The binder covers a mostly helical patch on an acetyltransferase (GNAT) domain-containing protein from Halanaerobium, where hydrophobic side chains and exposed backbone lie beside charged residues.

Target sequence: MKYQGKGLATEAVTAVLNYLFFDLNKHRVTASVDPDNLKSINLLERLGMRKEAHFKKSVFINGKWKDDIIYAVLKEEWI

The binder is a nanobody, with binding loops CDR1, CDR2 and CDR3.

Starting sequence: QVKLQQSGGGLVQPGGSLRLSCAASESNFSKYKLGWYRQAPGNQRELVATINRVGFEYYADSVKGRFTISRDNAKNTVYLQMNNLEPGDTAVYYCNLLRRPSPDERLDYWGQGTQVTVSS

Folding the sequences together gives this model.
């Protein structure tokens, strides 16, 4: 698998997806992202993952309730 | 309106090679998952190879090691290099461009088909 000019984060997440889909034979992968984490959101969208949900104040971190955005990709979308 | 133009098919002897091309009129070509499918008479269309937008290649078991898919985003073109061809590879080959801009939107375009015939 070659990612010339793509950056290390793209390469790493691609390897994880390939492991989950082909070695562990999963049919679906999800990722949970803070709405303020624009770098992660941009990466997931560049990889072709879809936003499936935006949960309002659903996680408690450092004494406050925060939102959670769920991205997903199916094996059939990946291949 | 994405227009796909396929080329590169034909008649070849067993053991030979062909390279299929599919050129697209599409400014968002790099955002598409690209694929090659084939259909022999009396059979359902089957996946041959895909290459996703980050370059991950996937191959049907029947063609692994013999076929190579590639993409050239600068030329809006997807290729299928077919080596060591067998009579069982005889089919009409179709390129496919698939993109999902949003959860409710699917852009799915197919080339016109290119005949590949491997004769003994």
């Amino acid at each position: 698998m070659k990612y010339q000019g793509k950056g290390l984060a793209t390469e790493a997440v691609t390897a994880v997806l390939n492991y989950l889909f082909f070695d562990l034979n999963k049919h679906r992968v999800t990722a949970s992202v803070d709405p303020d984490n624009l770098k992660s959101i941009n990466l997931l969208e560049r990889l072709g993952m879809r936003k499936e949900a935006h949960f309002k104040k659903s996680v408690f971190i450092n004494g406050k309730w925060k939102d959670d955005i769920i991205y997903a990709v199916l094996k059939e979308e990946w291949i | 309106q994405v227009k796909l133009q396929q080329s590169g098919g034909g008649l070849v002897q067993p053991g030979g090679s062909l390279r299929l091309s599919c050129a697209a009129s599409e400014s968002n070509f790099s955002k598409y998952k690209l694929g090659w499918y084939r259909q022999a008479p009396g059979n359902q269309r089957e996946l041959v190879a895909t290459i996703n937008r980050v370059g991950f290649e996937y191959y049907a078991d029947s063609v692994k090691g013999r076929f190579t898919i590639s993409r050239d985003n600068a030329k809006n073109t997807v290729y299928l290099q077919m080596n060591n061809l067998e009579p069982g590879d005889t089919a009409v080959y179709y390129c496919n461009l698939l993109r999902r801009p949003s959860p409710d939107e699917r852009l799915d375009y197919w080339g016109q088909g290119t005949q590949v015939t491997v004769s003994s």

All structures are modelled, and every statement about binding is a prediction drawn from those models, not a measurement. Residues are numbered sequentially along each chain, without an antibody numbering scheme. Each round makes replacements in the reference, the best binder so far, and they carry forward only if the variant becomes the new reference.

## Round 1

What follows from isoleucine in place of Phe56 (CDR2) and tyrosine in place of Arg100 (CDR3)?

Result: The pair is predicted to weaken binding, and no reliable pose emerges. Phe56 lies against target Met1, Asn18, Phe22 and Trp78, while Arg100 only grazes the target. Losing the ring is the likelier cause, though neither replacement is tested alone.

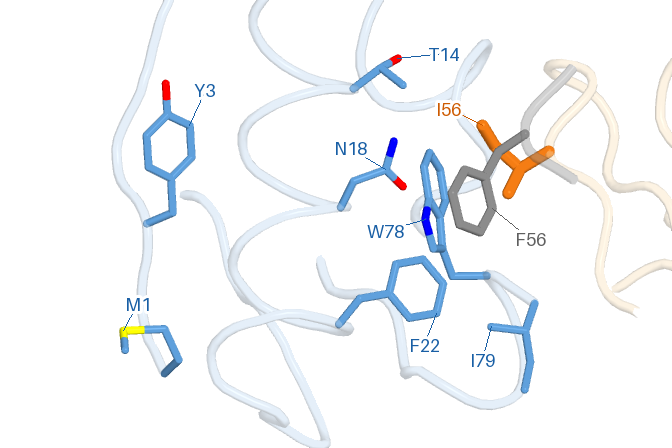
Isoleucine in place of Phe56 near target Phe22 and Trp78, with the old side chain gray, the new orange and target residues blue. The close-ups each come from a single predicted structure, whose polar contacts are dashed; the text follows the consensus of the predictions, so the two can differ.

## Round 2

How does CDR2 respond to histidine in place of Phe56 and phenylalanine in place of Tyr58?

Result: Predicted binding weakens, with the pose uncertain. Both original rings rest on target Phe22, and Tyr58 also meets target Ile79. Histidine may be too polar here, or the tyrosine hydroxyl may matter.

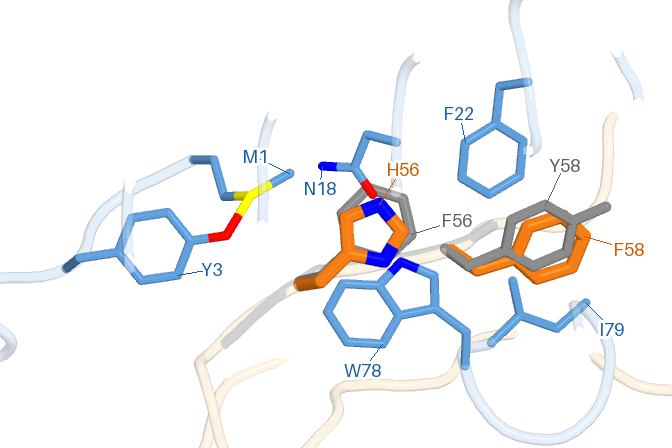
Histidine 56 and phenylalanine 58 on the reference pose, near target Phe22 and Ile79.

## Round 3

What about histidine in place of Asn52, glutamate in place of Tyr58 and tryptophan in place of Arg100?

Result: These are predicted to weaken binding, leaving no dependable pose. Asn52 in CDR2 hydrogen-bonds to the backbone of target Trp78, which histidine may not reproduce. Glutamate also brings charge to a hydrophobic spot.

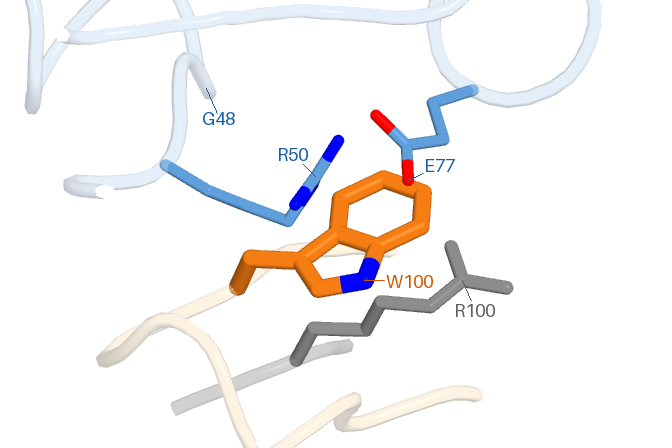
Tryptophan in place of Arg100, near target Arg50 and Glu77.

## Round 4

What comes of aspartate in place of Gly55 (CDR2), tryptophan in place of Arg99 and alanine in place of Pro103 (both CDR3)?

Result: The trio is predicted to strengthen binding and becomes the reference. No new side chain touches the target steadily, and Pro103's light touch on target Lys51 disappears. Elsewhere, Val54 gains target Thr10, while Arg53 loses its hydrogen bond to target Arg46. These contacts do not explain the improvement.

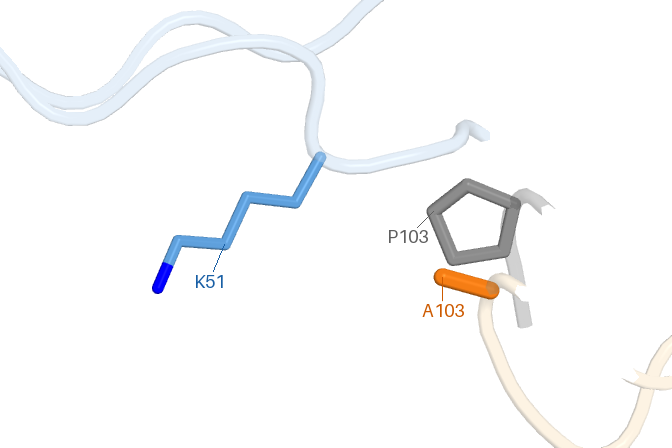
Alanine in place of Pro103, near target Lys51.

## Round 5

How does CDR2 fare with phenylalanine in place of Thr50, valine in place of Asn52 and tryptophan in place of Val54?

Result: Binding is predicted to weaken sharply, and the pose is unreliable. Thr50 sits against target Ile79, and Val54 among target Thr10, Leu47 and Trp78, so large rings may crowd both sites. Valine at 52 also lacks asparagine's hydrogen-bonding amide.

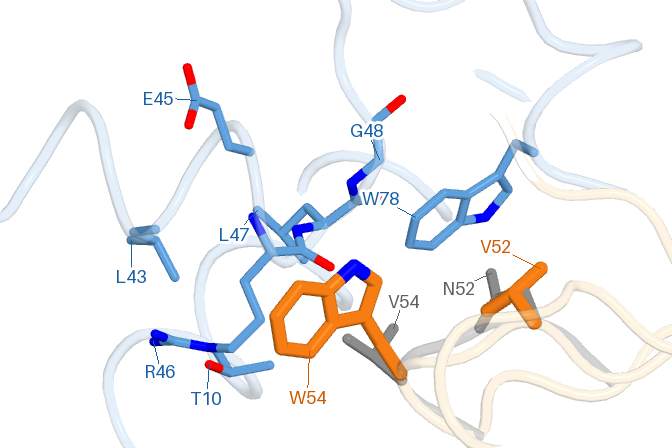
Tryptophan 54 and valine 52 on the reference pose, near target Leu47 and Trp78.

## Round 6

What happens with methionine in place of Lys33 (CDR1), serine in place of Thr50 and lysine in place of Arg53 (both CDR2)?

Result: A large weakening is predicted, with no trustworthy pose. Lys33 hydrogen-bonds to the backbone of target Glu77 and Ile79, which methionine's side chain cannot match. Serine also gives up a methyl near target Ile79, whereas Arg53 has little contact to lose.

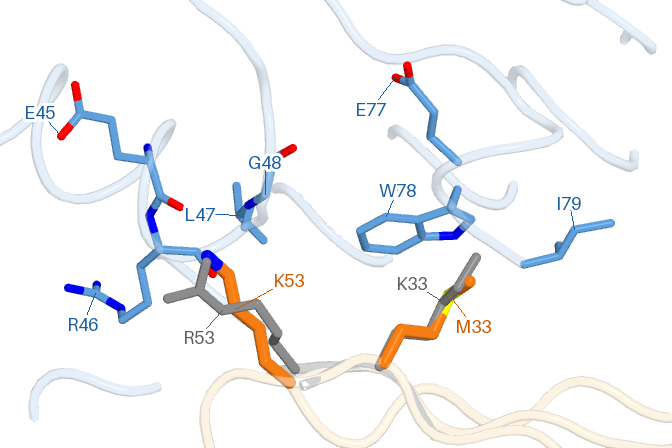
Methionine 33 and lysine 53 on the reference pose, near target Ile79 and Arg46.

## Round 7

What does CDR3 do with valine in place of both Arg100 and Ala103?

Result: The pair is predicted to strengthen binding greatly, making a new reference. Neither old residue has a steady contact, but Val100 settles against target Arg50 and Glu77, and Val103 against target Glu52. Compact nonpolar groups probably suit the carbon stems of these charged residues. Lys33 also packs more extensively, and Arg53 regains its hydrogen bond.

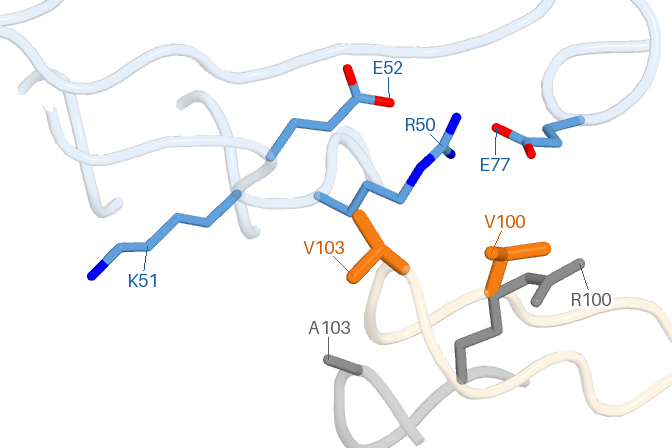
Valines at 100 and 103, near target Arg50, Glu52 and Glu77.

## Round 8

What is the effect of leucine in place of Asn28 (CDR1) and serine in place of Arg53?

Result: Predicted binding strengthens, and both carry into the reference. Position 28 stays off the target. Ser53 keeps the hydrogen bond to the backbone of target Arg46 but gives up packing on target Leu47 and Gly48. Val54 now reaches target Arg46, perhaps given room by serine, although Arg106 loses a salt bridge to target Glu76.

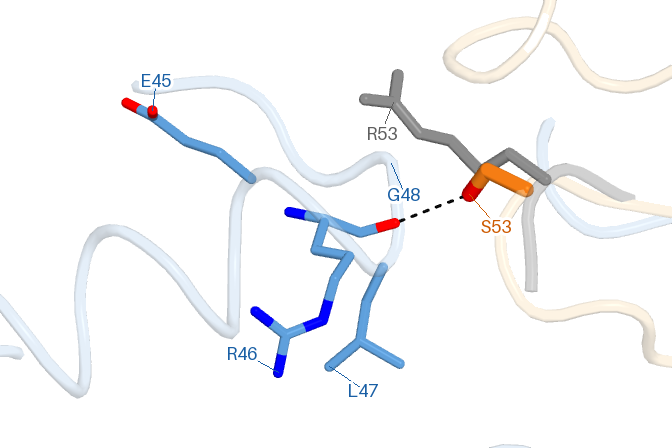
Serine in place of Arg53, near target Arg46 and Leu47.

## Round 9

What about arginine in place of Lys33 and lysine in place of Ser102 (CDR3)?

Result: Predicted binding is essentially unchanged, so the reference stays. Arg33 keeps the backbone hydrogen bond to target Glu76, loses the one to target Ile79, and shifts packing from target Glu77 to Trp78. Either positive side chain seems adequate. Position 102 still only brushes target Arg50.

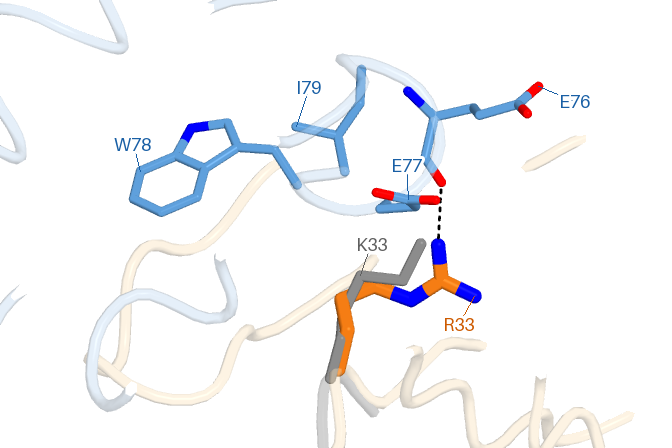
Arginine in place of Lys33, near target Glu76, Trp78 and Ile79.

## Round 10

How does CDR3 take glutamate in place of Val103 and asparagine in place of Arg106?

Result: Together they are predicted to weaken binding. Glu103 merely skims target Lys51 and Glu52, losing valine's packing, possibly because the two glutamates repel. Asn106 drops a faint contact with target Glu77, and Phe56 leaves target Ile79.

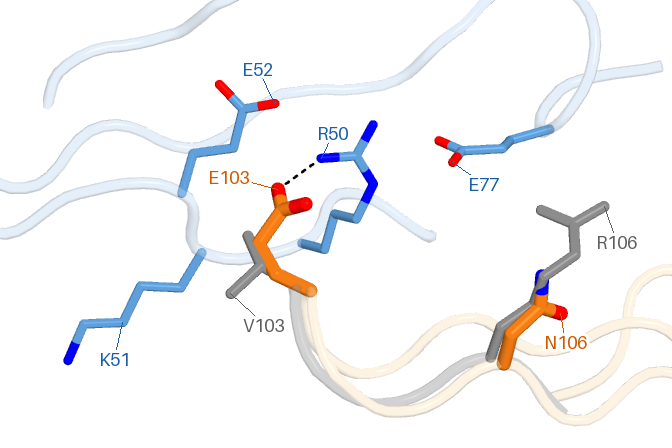
Glutamate 103 and asparagine 106, near target Glu52 and Glu77.

## Round 11

What follows from tyrosine in place of both Lys33 and Phe56?

Result: The model predicts much weaker binding and finds no convincing pose. Tyrosine probably cannot mimic lysine's flexible reach to the backbone of target Glu76 and Ile79. At 56, its hydroxyl may fit poorly in a largely hydrophobic site.

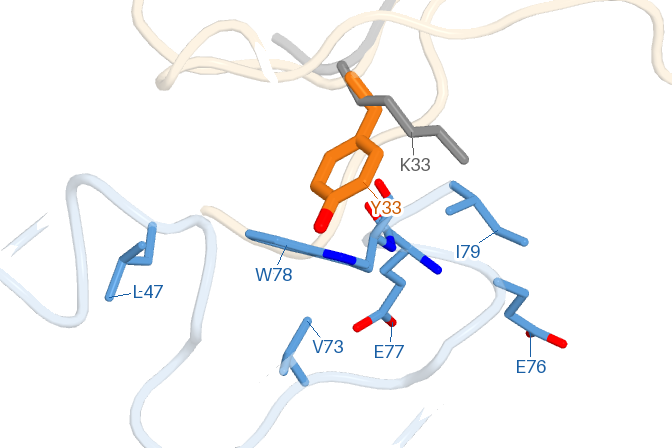
Tyrosine in place of Lys33 on the reference pose, near target Glu76 and Ile79.

## Round 12

What happens with arginine in place of Val100 and proline in place of Val103?

Result: Restoring these starting residues is predicted to weaken binding greatly. Arg100 still packs against target Arg50, but brings like charges together and loses target Glu77. Pro103 trades packing on target Glu52 for a glancing touch on Lys51. This supports the valines as a pair without separating them.

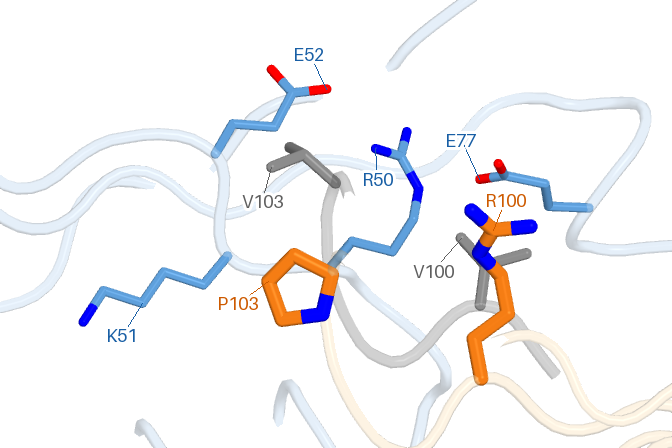
Arginine 100 and proline 103, near target Arg50 and Glu52.

## Round 13

How does CDR2 handle isoleucine in place of Ser53 and leucine in place of Tyr58?

Result: Predicted binding weakens substantially. Ile53 meets target Leu47 but loses the hydrogen bond to target Arg46, and Val54 slips off target Thr10 and Arg46. Leu58 retains target Phe22 and Ile79, though perhaps less snugly than a ring. Arg106's regained salt bridge does not compensate.

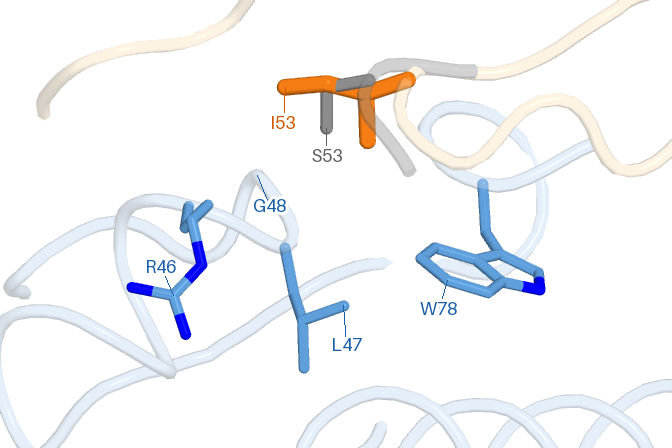
Isoleucine in place of Ser53, near target Arg46 and Leu47.

## Round 14

What comes of valine in place of Leu98, glutamine in place of Pro101 and asparagine in place of Ser102, all in CDR3?

Result: These are predicted to weaken binding markedly. The shorter Val98 no longer reaches target Glu77, and Val100 loses it too. Positions 101 and 102 remain marginal beside target Arg50 and Lys51, although removing proline may loosen the loop.

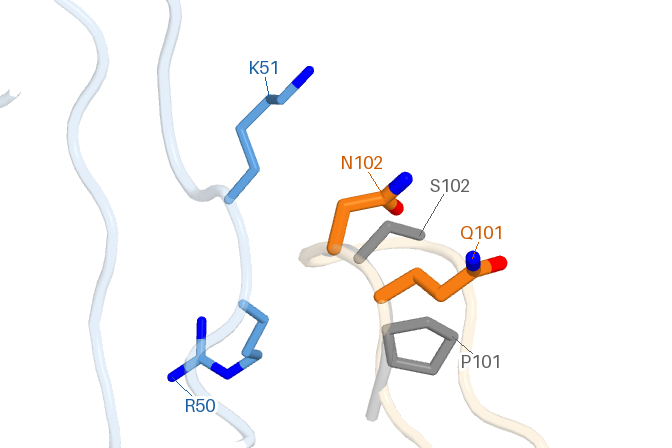
Glutamine 101 and asparagine 102, near target Arg50 and Lys51.

## Round 15

What is the effect of valine in place of both Thr50 and Tyr58?

Result: Binding is expected to weaken considerably. Val50 preserves threonine's contact with target Ile79. Val58 also touches that residue but falls short of target Phe22, and Phe56 loses target Trp78. The shortened side chain at 58 is the likelier cause.

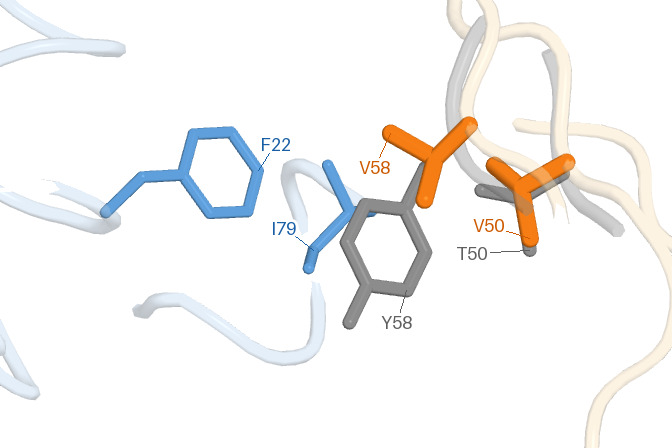
Valines at 50 and 58, near target Phe22 and Ile79.

## Round 16

What about leucine in place of Phe56 and lysine in place of Arg106?

Result: The pair is predicted to weaken binding severely. Phe56 spans target Asn18, Phe22, Trp78 and Ile79, whereas leucine keeps only Trp78. Lys106 loses just a faint contact, so the missing ring probably matters more.

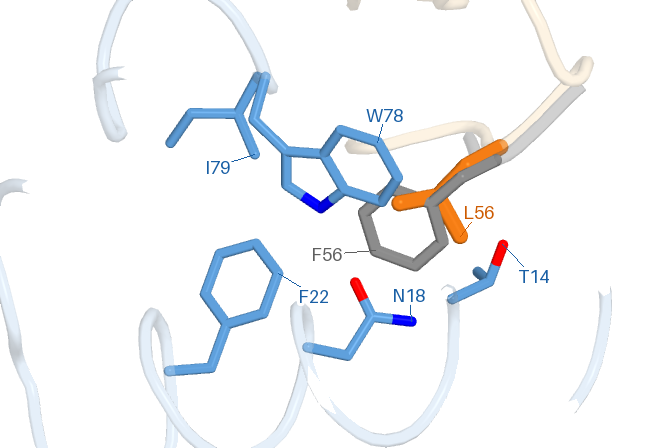
Leucine in place of Phe56, near target Phe22 and Trp78.

## What the target wants

The best design is the reference from round 8, carrying Leu28, Ser53, Asp55, Trp99, Val100 and Val103. Its modelled interface is confident, and it is predicted to bind far more strongly than the start.

Final sequence: QVKLQQSGGGLVQPGGSLRLSCAASESLFSKYKLGWYRQAPGNQRELVATINSVDFEYYADSVKGRFTISRDNAKNTVYLQMNNLEPGDTAVYYCNLLWVPSVDERLDYWGQGTQVTVSS

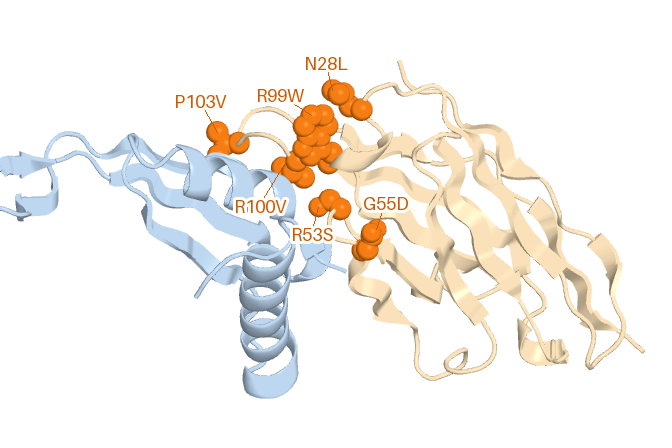
The final complex, with the target pale blue, the binder pale orange and side chains that differ from the start as orange spheres.

The predictions favor Phe56 and Tyr58 over the hydrophobic patch around target Phe22 and Ile79, flanked by compact Thr50 and Val54. They favor hydrogen-bond donors facing the target's backbone: lysine or arginine at 33 for Glu76, asparagine at 52 for Trp78 and serine at 53 for Arg46. In CDR3, they favor nonpolar Leu98, Val100 and Val103 against target Glu77, Arg50 and Glu52.

They disfavor giving up the rings at 56 and 58, adding bulk at 50 and 54, removing the positive side chain at 33, and placing like charges beside target Arg50 or Glu52. Because replacements always come in groups, each single-position preference remains an inference.